The target is a glycosyltransferase from a Candidatus Bathyarchaeota archaeon.

Target sequence: MRMLRILLLTWEYPPRIVGELAFAVRDLSEGLRKLGVETIIVTLADSPVALGVEDKGIGNSGIGSLQIIRVGNPVGTHIHILTWAMTLMTEFERVSAEVYYRLNGNIDLVDAHEWLCVTAALNLKDSLNLPFVFSIHSTEAQRSLGSKGPLSQAIKSIEAIGFGEASRVIVGSQEKKIHLISDYGVPPEKIDIADAFRAEEVFRIYASVTGNIKEPGLPRG

Starting binder: MRPDATIFLKRPDGTVHLTILGEEPRQEIISEEEADRLIERHRREGRRELRFPLEEGQEPFVFFRRR

In silico complex, binder last:
Amino acid sequence: MRMLRILLLTWEYPPRIVGELAFAVRDLSEGLRKLGVETIIVTLADSPVALGVEDKGIGNSGIGSLQIIRVGNPVGTHIHILTWAMTLMTEFERVSAEVYYRLNGNIDLVDAHEWLCVTAALNLKDSLNLPFVFSIHSTEAQRSLGSKGPLSQAIKSIEAIGFGEASRVIVGSQEKKIHLISDYGVPPEKIDIADAFRAEEVFRIYASVTGNIKEPGLPRG
Amino acid sequence: MRPDATIFLKRPDGTVHLTILGEEPRQEIISEEEADRLIERHRREGRRELRFPLEEGQEPFVFFRRR
């Protein structure tokens, strides 16, 4: 039985730190590695010297692997945050597809973190039949304090696409689940709680989506 | 292979900023009339369309992607 192998899409991962997402995905990815998961992270490089691939070991003896691929936006001129996001996501998609083909299609799912990664995940689902989960650490409704401005509405529309197209929606708390139900109308049965995004709980959600149980005798508590 | 994508963003002066992605990415400023023609062509081709309202009652920022 092959180890679970996932693509994790995030717009920040240490040393690039914009907010708490960077630490959350670092902790999650490190925990997944300890559980035997093979994780390939696609994330943004802030500068040309940050571009490239970083390996954190090869999976062996129940220990997984962690690879971090840092990419840049394929265009250099941006006049709006949404055009910046969309053009960046075409590069996330390109690199993720390249990884998929290089691995002979041996990718089990995509985990898209936050609204920025939705269009990349959607396009990978449509073109490669890769299911994705949508991991929500915050929402635009909360980040914007309920703003009804056009940018906030556009971001909420992107979040709604993610909620509709993902196989599962992952949140870190019951409070966030209630928020998604009440403010976004997400069906309760589509939302899974992985308390504080603990890797053991996220791993169980991945396994349920893929129909794969890759537990090397691990007690589940 | 770089994914094809076309992005239209209406500018305050009524012109449209066009971003085309693919093997040869480029960005142009075009008229609203030319943008409308290209948008209609992309819709007839059945491309995936994502529309994002930037202001109430205004034509939104649109993003086309080949399936």

Every structure and every effect on binding described here is a computational prediction, not a measurement.

Step 1 is A5H, in a loop near the binder's N-terminus. With A5H in place, predicted binding to the target is stronger than for the starting design. The alanine only grazes the target's T90. Histidine lies against T90 and reaches far enough to hydrogen bond with target residues E93 and N123, which belong to separate helices. The likely benefit is that a polar ring can both cover surface and satisfy polar groups that a methyl cannot reach. Elsewhere, the binder's P3 meets the target's T90, binder F52 meets target M86, and binder R65 forms a salt bridge with target D126. A5H is kept, and this design becomes the template, the best so far and the one on which the next mutation is made.

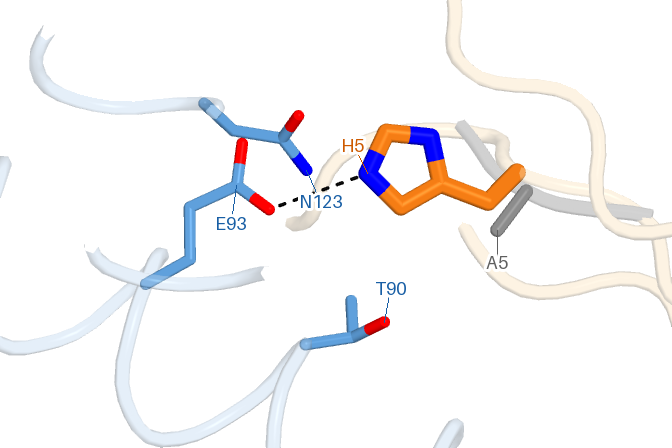
A5H beside target residues T90, E93 and N123, with the old side chain in gray, the new one in orange and the target's residues in blue. Only one of the repeated predictions is pictured each time, with dashes for its possible hydrogen bonds; the description keeps to bonds found in a majority of the models.

Step 2 is F64Y, in the binder's C-terminal loop. Due to F64Y, the modelled interaction is neither reinforced nor undermined. Neither ring makes a lasting contact with the target, so the added hydroxyl presumably has no partner there. The binder's R48 gains a salt bridge with the target's E165, and binder F52 reaches target I161, but these bring no net advantage. The template keeps F64.

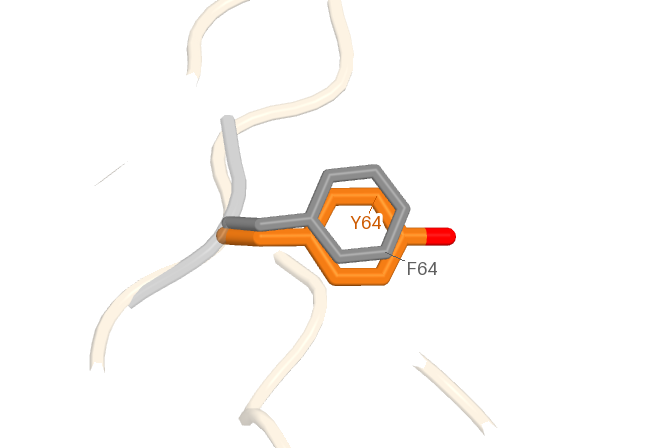
F64Y, with no target residue close enough to be drawn.

Step 3 is F63L, in the binder's fifth strand. Should F63L be adopted, the target is expected to be held far more weakly. The phenylalanine rests against M86 on a target helix, whereas leucine hardly reaches it. Methionine's flexible, sulfur-containing side chain pairs well with aromatic rings, and the result suggests that a smaller hydrophobic group leaves this spot underfilled. A new contact between binder L54 and target L82 does not compensate, and F63 stays.

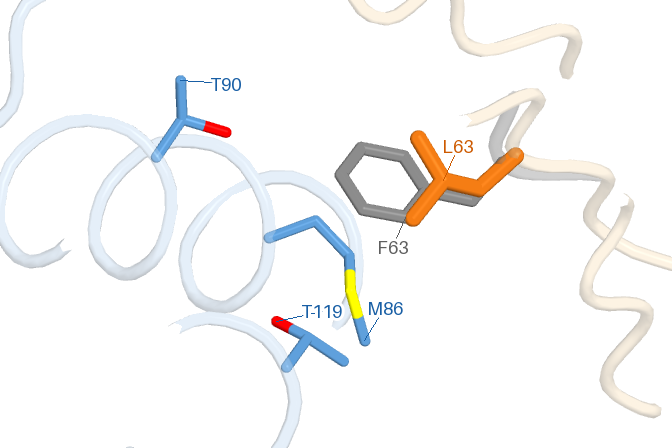
F63L with target residues M86, T90 and T119.

Step 4 is F61Y, in the same strand. With F61Y in place, computed binding is about the same as for the template. The phenylalanine makes nonpolar contact with the target's L82 and M86. Tyrosine keeps L82, gives up M86, and instead leans on the target's H80 and hydrogen bonds to H80 and T83. This looks like an even trade of hydrophobic contact for polar bonds, which must repay the cost of shedding water before they add anything. The template is unchanged.

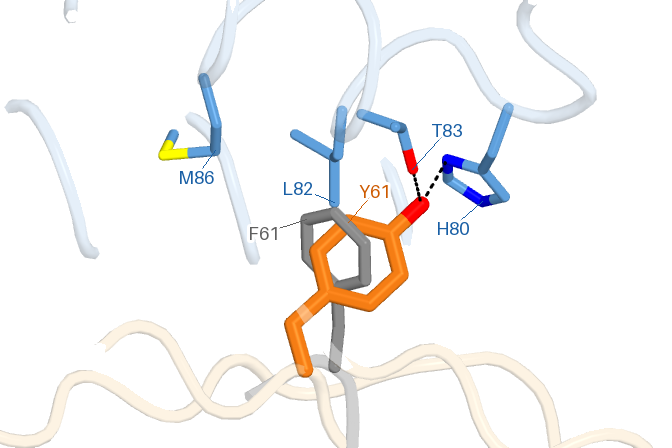
F61Y with target residues H80, L82, T83 and M86.

Step 5 is Q27R, in the binder's third strand. Due to Q27R, the predicted interaction is undermined. The glutamine fits against V75 and T77 in a target loop and hydrogen bonds to the backbone of T77. Arginine retains the V75 contact and the backbone bond and adds a further hydrogen bond to T77, but no longer nestles against that residue. A long, charged side chain with no acidic partner may suit this loop less well than a compact, neutral amide. Q27 is retained.

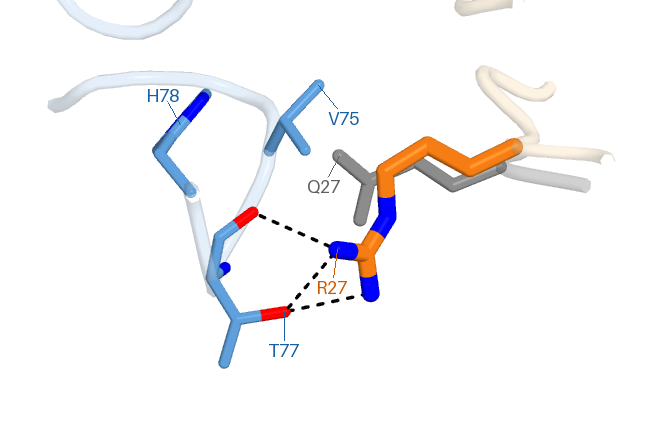
Q27R with target residues V75, T77 and H78.

Step 6 is L21Q, in the loop after the binder's second strand. Should L21Q be adopted, the target is predicted to be held far more weakly. The leucine covers the target's T87 and T90, about a helical turn apart, and threonines offer methyl groups that suit a nonpolar neighbor. The glutamine variant yields no reliable model of the complex, so its contacts cannot be described. Loss of a hydrophobic anchor is a plausible cause. The template keeps L21.

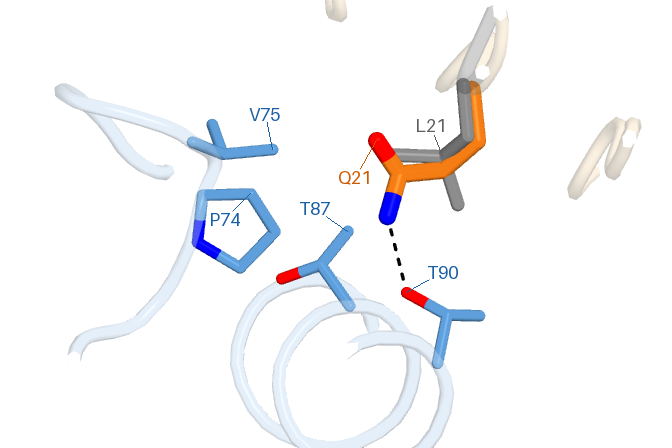
L21Q with target residues P74, V75, T87 and T90.

Step 7 is L50Q, in the binder's fourth strand. With L50Q in place, modelled binding is on a par with the template's. Leucine only brushes the target's T119 and I161, and glutamine is just as loosely in touch with those residues and with M86. There is apparently little hydrophobic contact to lose here. Binder R11 settles against target I79 and binder F52 against target L82, without shifting the balance. The mutation is not carried forward.

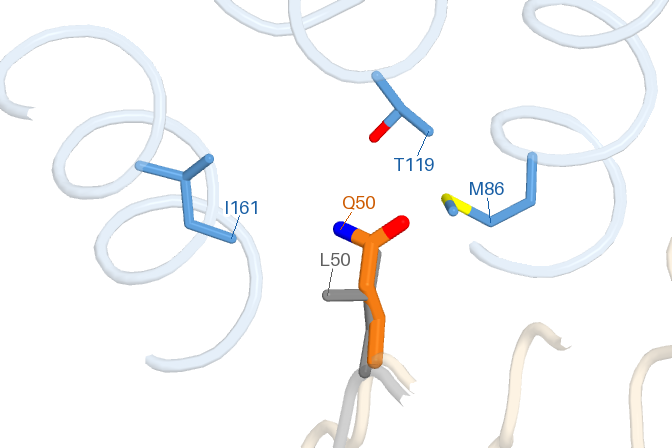
L50Q with target residues M86, T119 and I161.

Step 8 is R11Y, in the binder's first strand. Due to R11Y, the computed interaction is weakened. Arginine and tyrosine both merely skim I79 in the target's loop, so the local contacts do not explain the drop. The binder's F61 does lose its contact with the target's L82, which may point to an indirect effect on how the sheet sits. R11 stays.

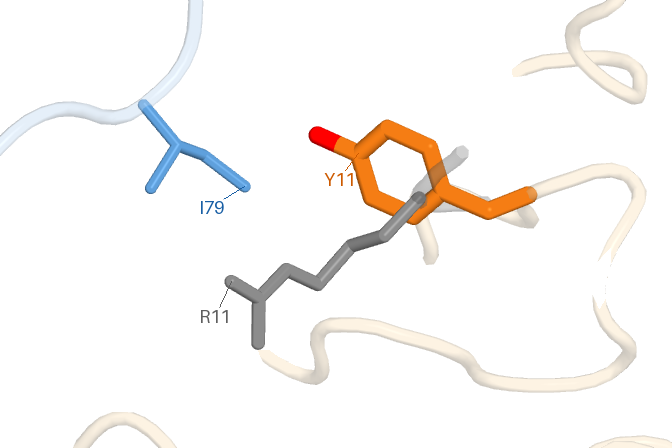
R11Y with target residue I79.

Step 9 is L9F, also in the first strand. Should L9F be adopted, the target is expected to be held more tightly. In the template, leucine contacts the target's I79 and H80. Phenylalanine keeps both and extends to T83 in the adjoining helix. The broader ring probably fills this junction of loop and helix more completely while remaining nonpolar. The binder's L54 also picks up the target's P150. L9F joins A5H in the template.

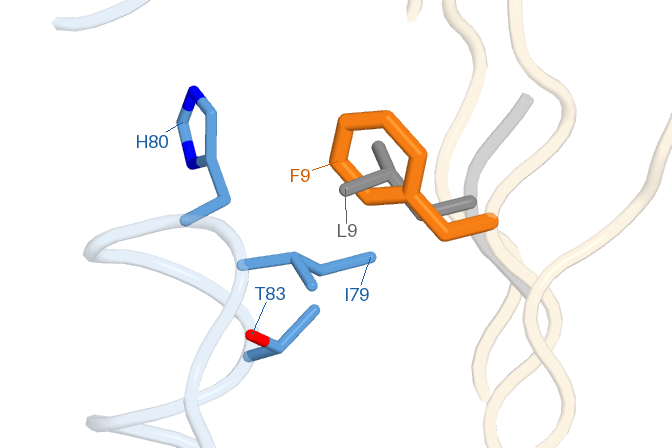
L9F with target residues I79, H80 and T83.

Step 10 is F9R, at the position just changed. With F9R in place, predicted binding is far weaker than for the template. Where the ring spans the target's I79, H80 and T83, arginine touches only H80. The binder's Q27 also loses its hydrogen bond to the backbone of target T77. Taken with the leucine result, this suggests that the site rewards hydrophobic bulk and has little to offer a positive charge. F9 remains.

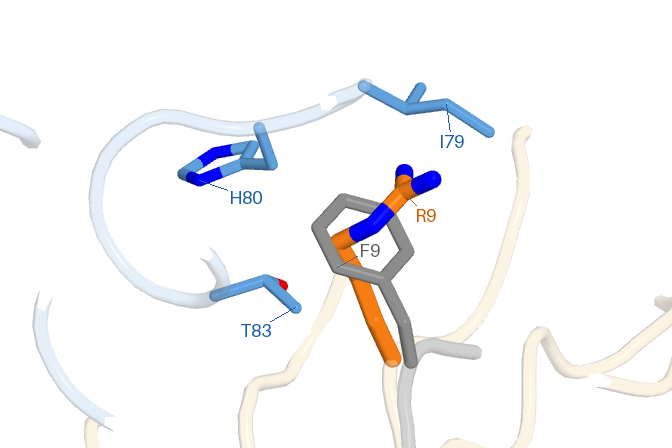
F9R with target residues I79, H80 and T83.

Step 11 is L21Q again, now on the template that carries F9. Due to L21Q, the modelled interaction is severely undermined. This time the contacts can be read: glutamine sits against the target's T87 and T90, just as leucine does, but forms no hydrogen bond with them. The binder's R2 loses its salt bridge to the target's E91. Occupying the same place is evidently not enough, perhaps because the amide is shielded from water and gets nothing in return. The mutation is dropped.

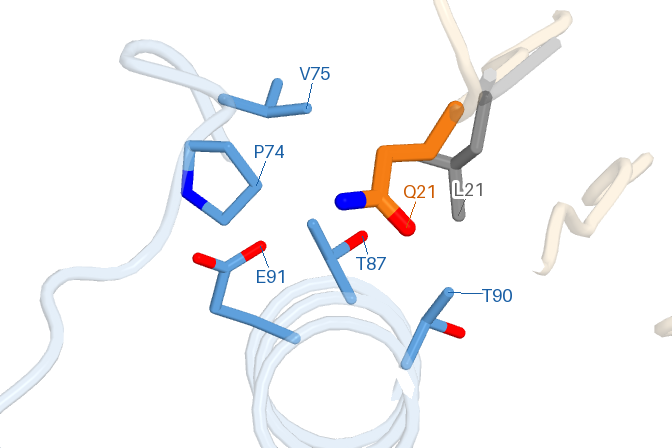
L21Q with target residues P74, V75, T87, T90 and E91.

Step 12 is R2F, in the binder's N-terminal loop. Should R2F be adopted, the target is predicted to be held about equally tightly. The arginine lies along the target's P74, T90 and R94 and forms a salt bridge with E91, but it also brings its positive charge close to that of R94. Phenylalanine keeps only the R94 contact. Removing the repulsion, and offering a ring that can lie against an arginine, may offset what is lost. The template keeps R2.

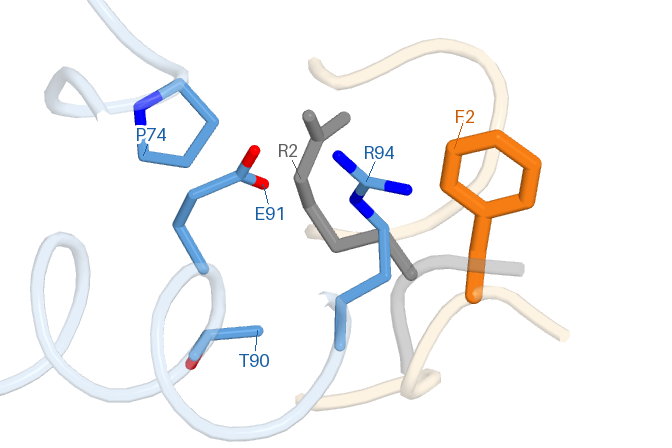
R2F with target residues P74, T90, E91 and R94.

Step 13 is L21N, a shorter amide in the loop after the second strand. With L21N in place, computed binding is much weaker than for the template. Asparagine touches and hydrogen bonds to the target's T90 but gives up leucine's contact with T87. The binder's R2 loses its salt bridge to target E91 and binder P3 comes away from target T90, while binder F64 gains target M86. The new hydrogen bond seems a poor substitute for nonpolar cover over both threonines. L21 is retained.

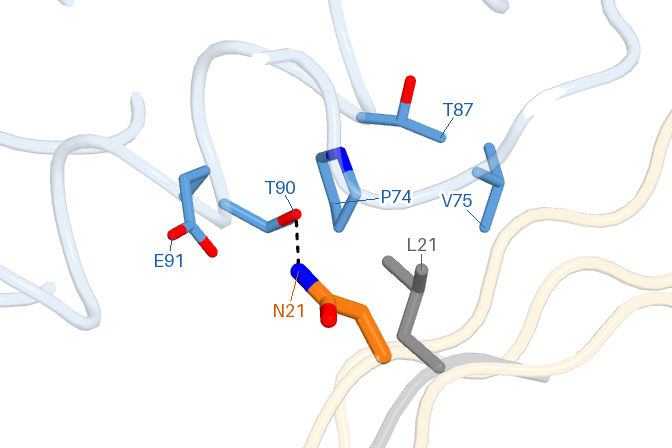
L21N with target residues P74, V75, T87, T90 and E91.

Step 14 is R2K, which preserves the charge in the N-terminal loop. Due to R2K, the predicted interaction is undermined. Lysine contacts only the target's R94, losing arginine's contacts with P74 and T90 and its salt bridge with E91. Binder L50 also slips off target I161. Since phenylalanine loses the same local contacts at no cost, the salt bridge alone cannot account for the result. One possibility is that the flat groups of arginine and phenylalanine suit the surface by R94 better than lysine's flexible chain and amine. R2 stays.

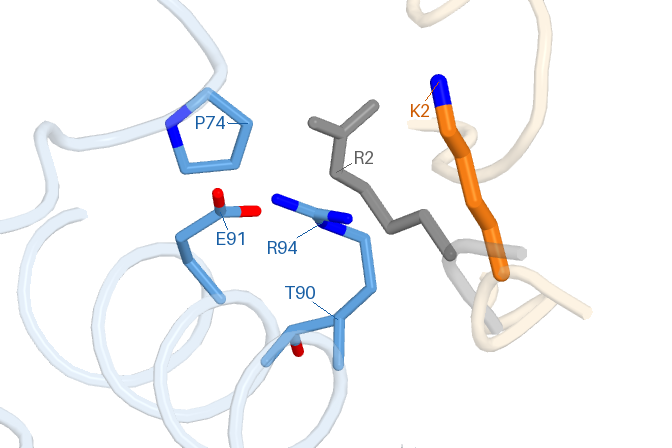
R2K with target residues P74, T90, E91 and R94.

Step 15 is L21D, which puts an acid in the loop after the second strand. Should L21D be adopted, the target is expected to be held far more weakly. Aspartate keeps leucine's contacts with the target's T87 and T90 and adds a hydrogen bond to T90. Partly burying a carboxylate is costly, however, and the nearby target E91 may make a negative charge less welcome still. Glutamine, asparagine and aspartate all fare badly whether or not they form a hydrogen bond, so the common cause is probably the loss of leucine's hydrophobic character. The template is unchanged.

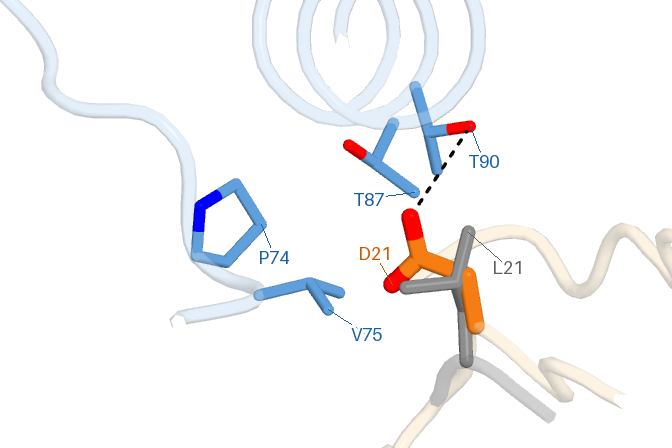
L21D with target residues P74, V75, T87 and T90.

Step 16 is P60L, in the binder's fifth strand. With P60L in place, predicted binding is far stronger than for the template. The proline has no persistent contact with the target, while leucine sits against L82 and T83 on the target helix that also carries M86. This adds hydrophobic contact at a previously unused position. Replacing proline also restores a backbone NH and may let the strand adopt a better shape, though the two effects cannot be separated. Binder L54 loses its contact with target P150, but P60L is carried into the template.

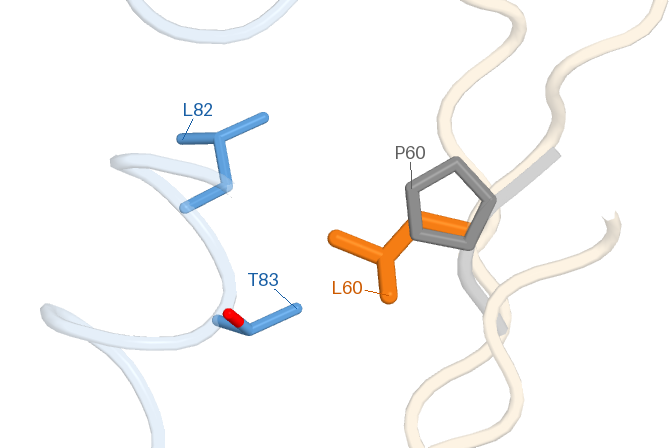
P60L with target residues L82 and T83.

Step 17 is H5N, back in the N-terminal loop. Due to H5N, the modelled strength of the interaction is essentially undisturbed. Histidine lies against the target's T90 and hydrogen bonds to E93 and N123, whereas asparagine hydrogen bonds to T90 and E93. Elsewhere, binder I7 gains target M86 and binder Q27 gains side-on contact with target T77, while binder L60 loses target T83. The position seems to need a polar group that reaches E93 more than it needs the ring or the bond to N123. The template keeps H5.

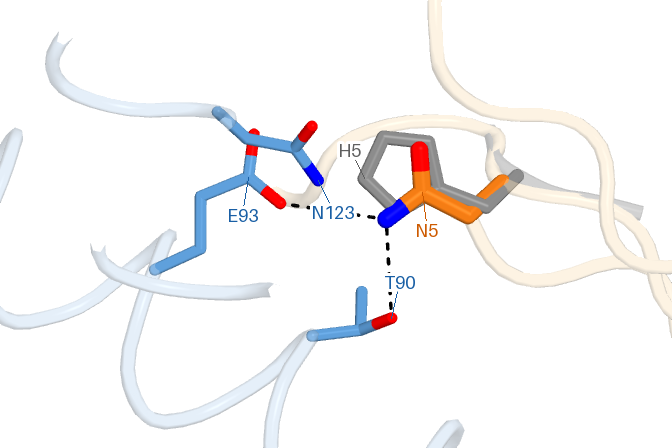
H5N with target residues T90, E93 and N123.

Step 18 is L50M, in the fourth strand. Should L50M be adopted, the target is expected to be held about as tightly as before. Leucine now rests against the target's I161, and the longer methionine reaches T119 as well. Binder Q27 again moves up against target T77. The extra contact brings no clear gain, which, like the glutamine result, suggests a tolerant position. L50 stays.

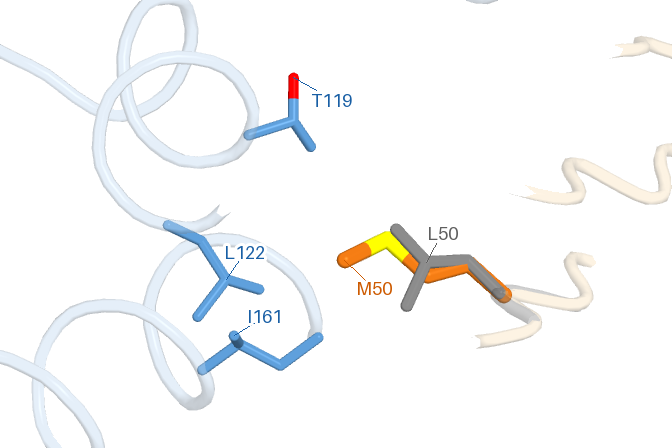
L50M with target residues T119, L122 and I161.

The best design overall is the template from step 16, carrying A5H, L9F and P60L. It is predicted to bind far more strongly than the starting design, and its interface is modelled with confidence.

Final binder: MRPDHTIFFKRPDGTVHLTILGEEPRQEIISEEEADRLIERHRREGRRELRFPLEEGQELFVFFRRR

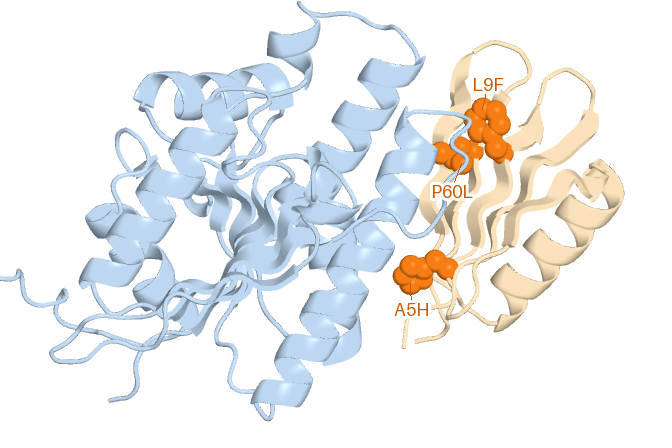
The whole final complex, with the target in pale blue, the binder in pale orange and the side chains that differ from the start as orange spheres.

The predictions favor a binder that lays hydrophobic side chains along the target helix running from L82 to R94. On the binder, that means leucine at 60 against the target's L82 and T83, leucine at 21 over T87 and T90, and phenylalanine at 9 against I79 and H80. Binder F52 links the target's L82 and M86 to A154 and I158, although no mutation tests it. Phenylalanine is preferred to leucine at binder position 63 before P60L is introduced. In the final model, however, the binder's L60, V62 and F64 contact the target in place of F61 and F63, so lessons from that stretch may not transfer unchanged.

Around this core, the predictions favor a polar side chain at binder position 5, histidine or asparagine, that can bond to the target's E93. They prefer glutamine to arginine at 27, beside the target's V75 and T77, and arginine or phenylalanine to lysine at 2, beside the target's R94. Binder position 50 tolerates both substitutions tried. The changes to avoid most are polar or acidic residues at 21, arginine at 9 and a return to proline at 60, with tyrosine at 11 a smaller liability. An added hydrogen bond is no guarantee of stronger predicted binding, least of all when it comes at the expense of well-placed nonpolar contact.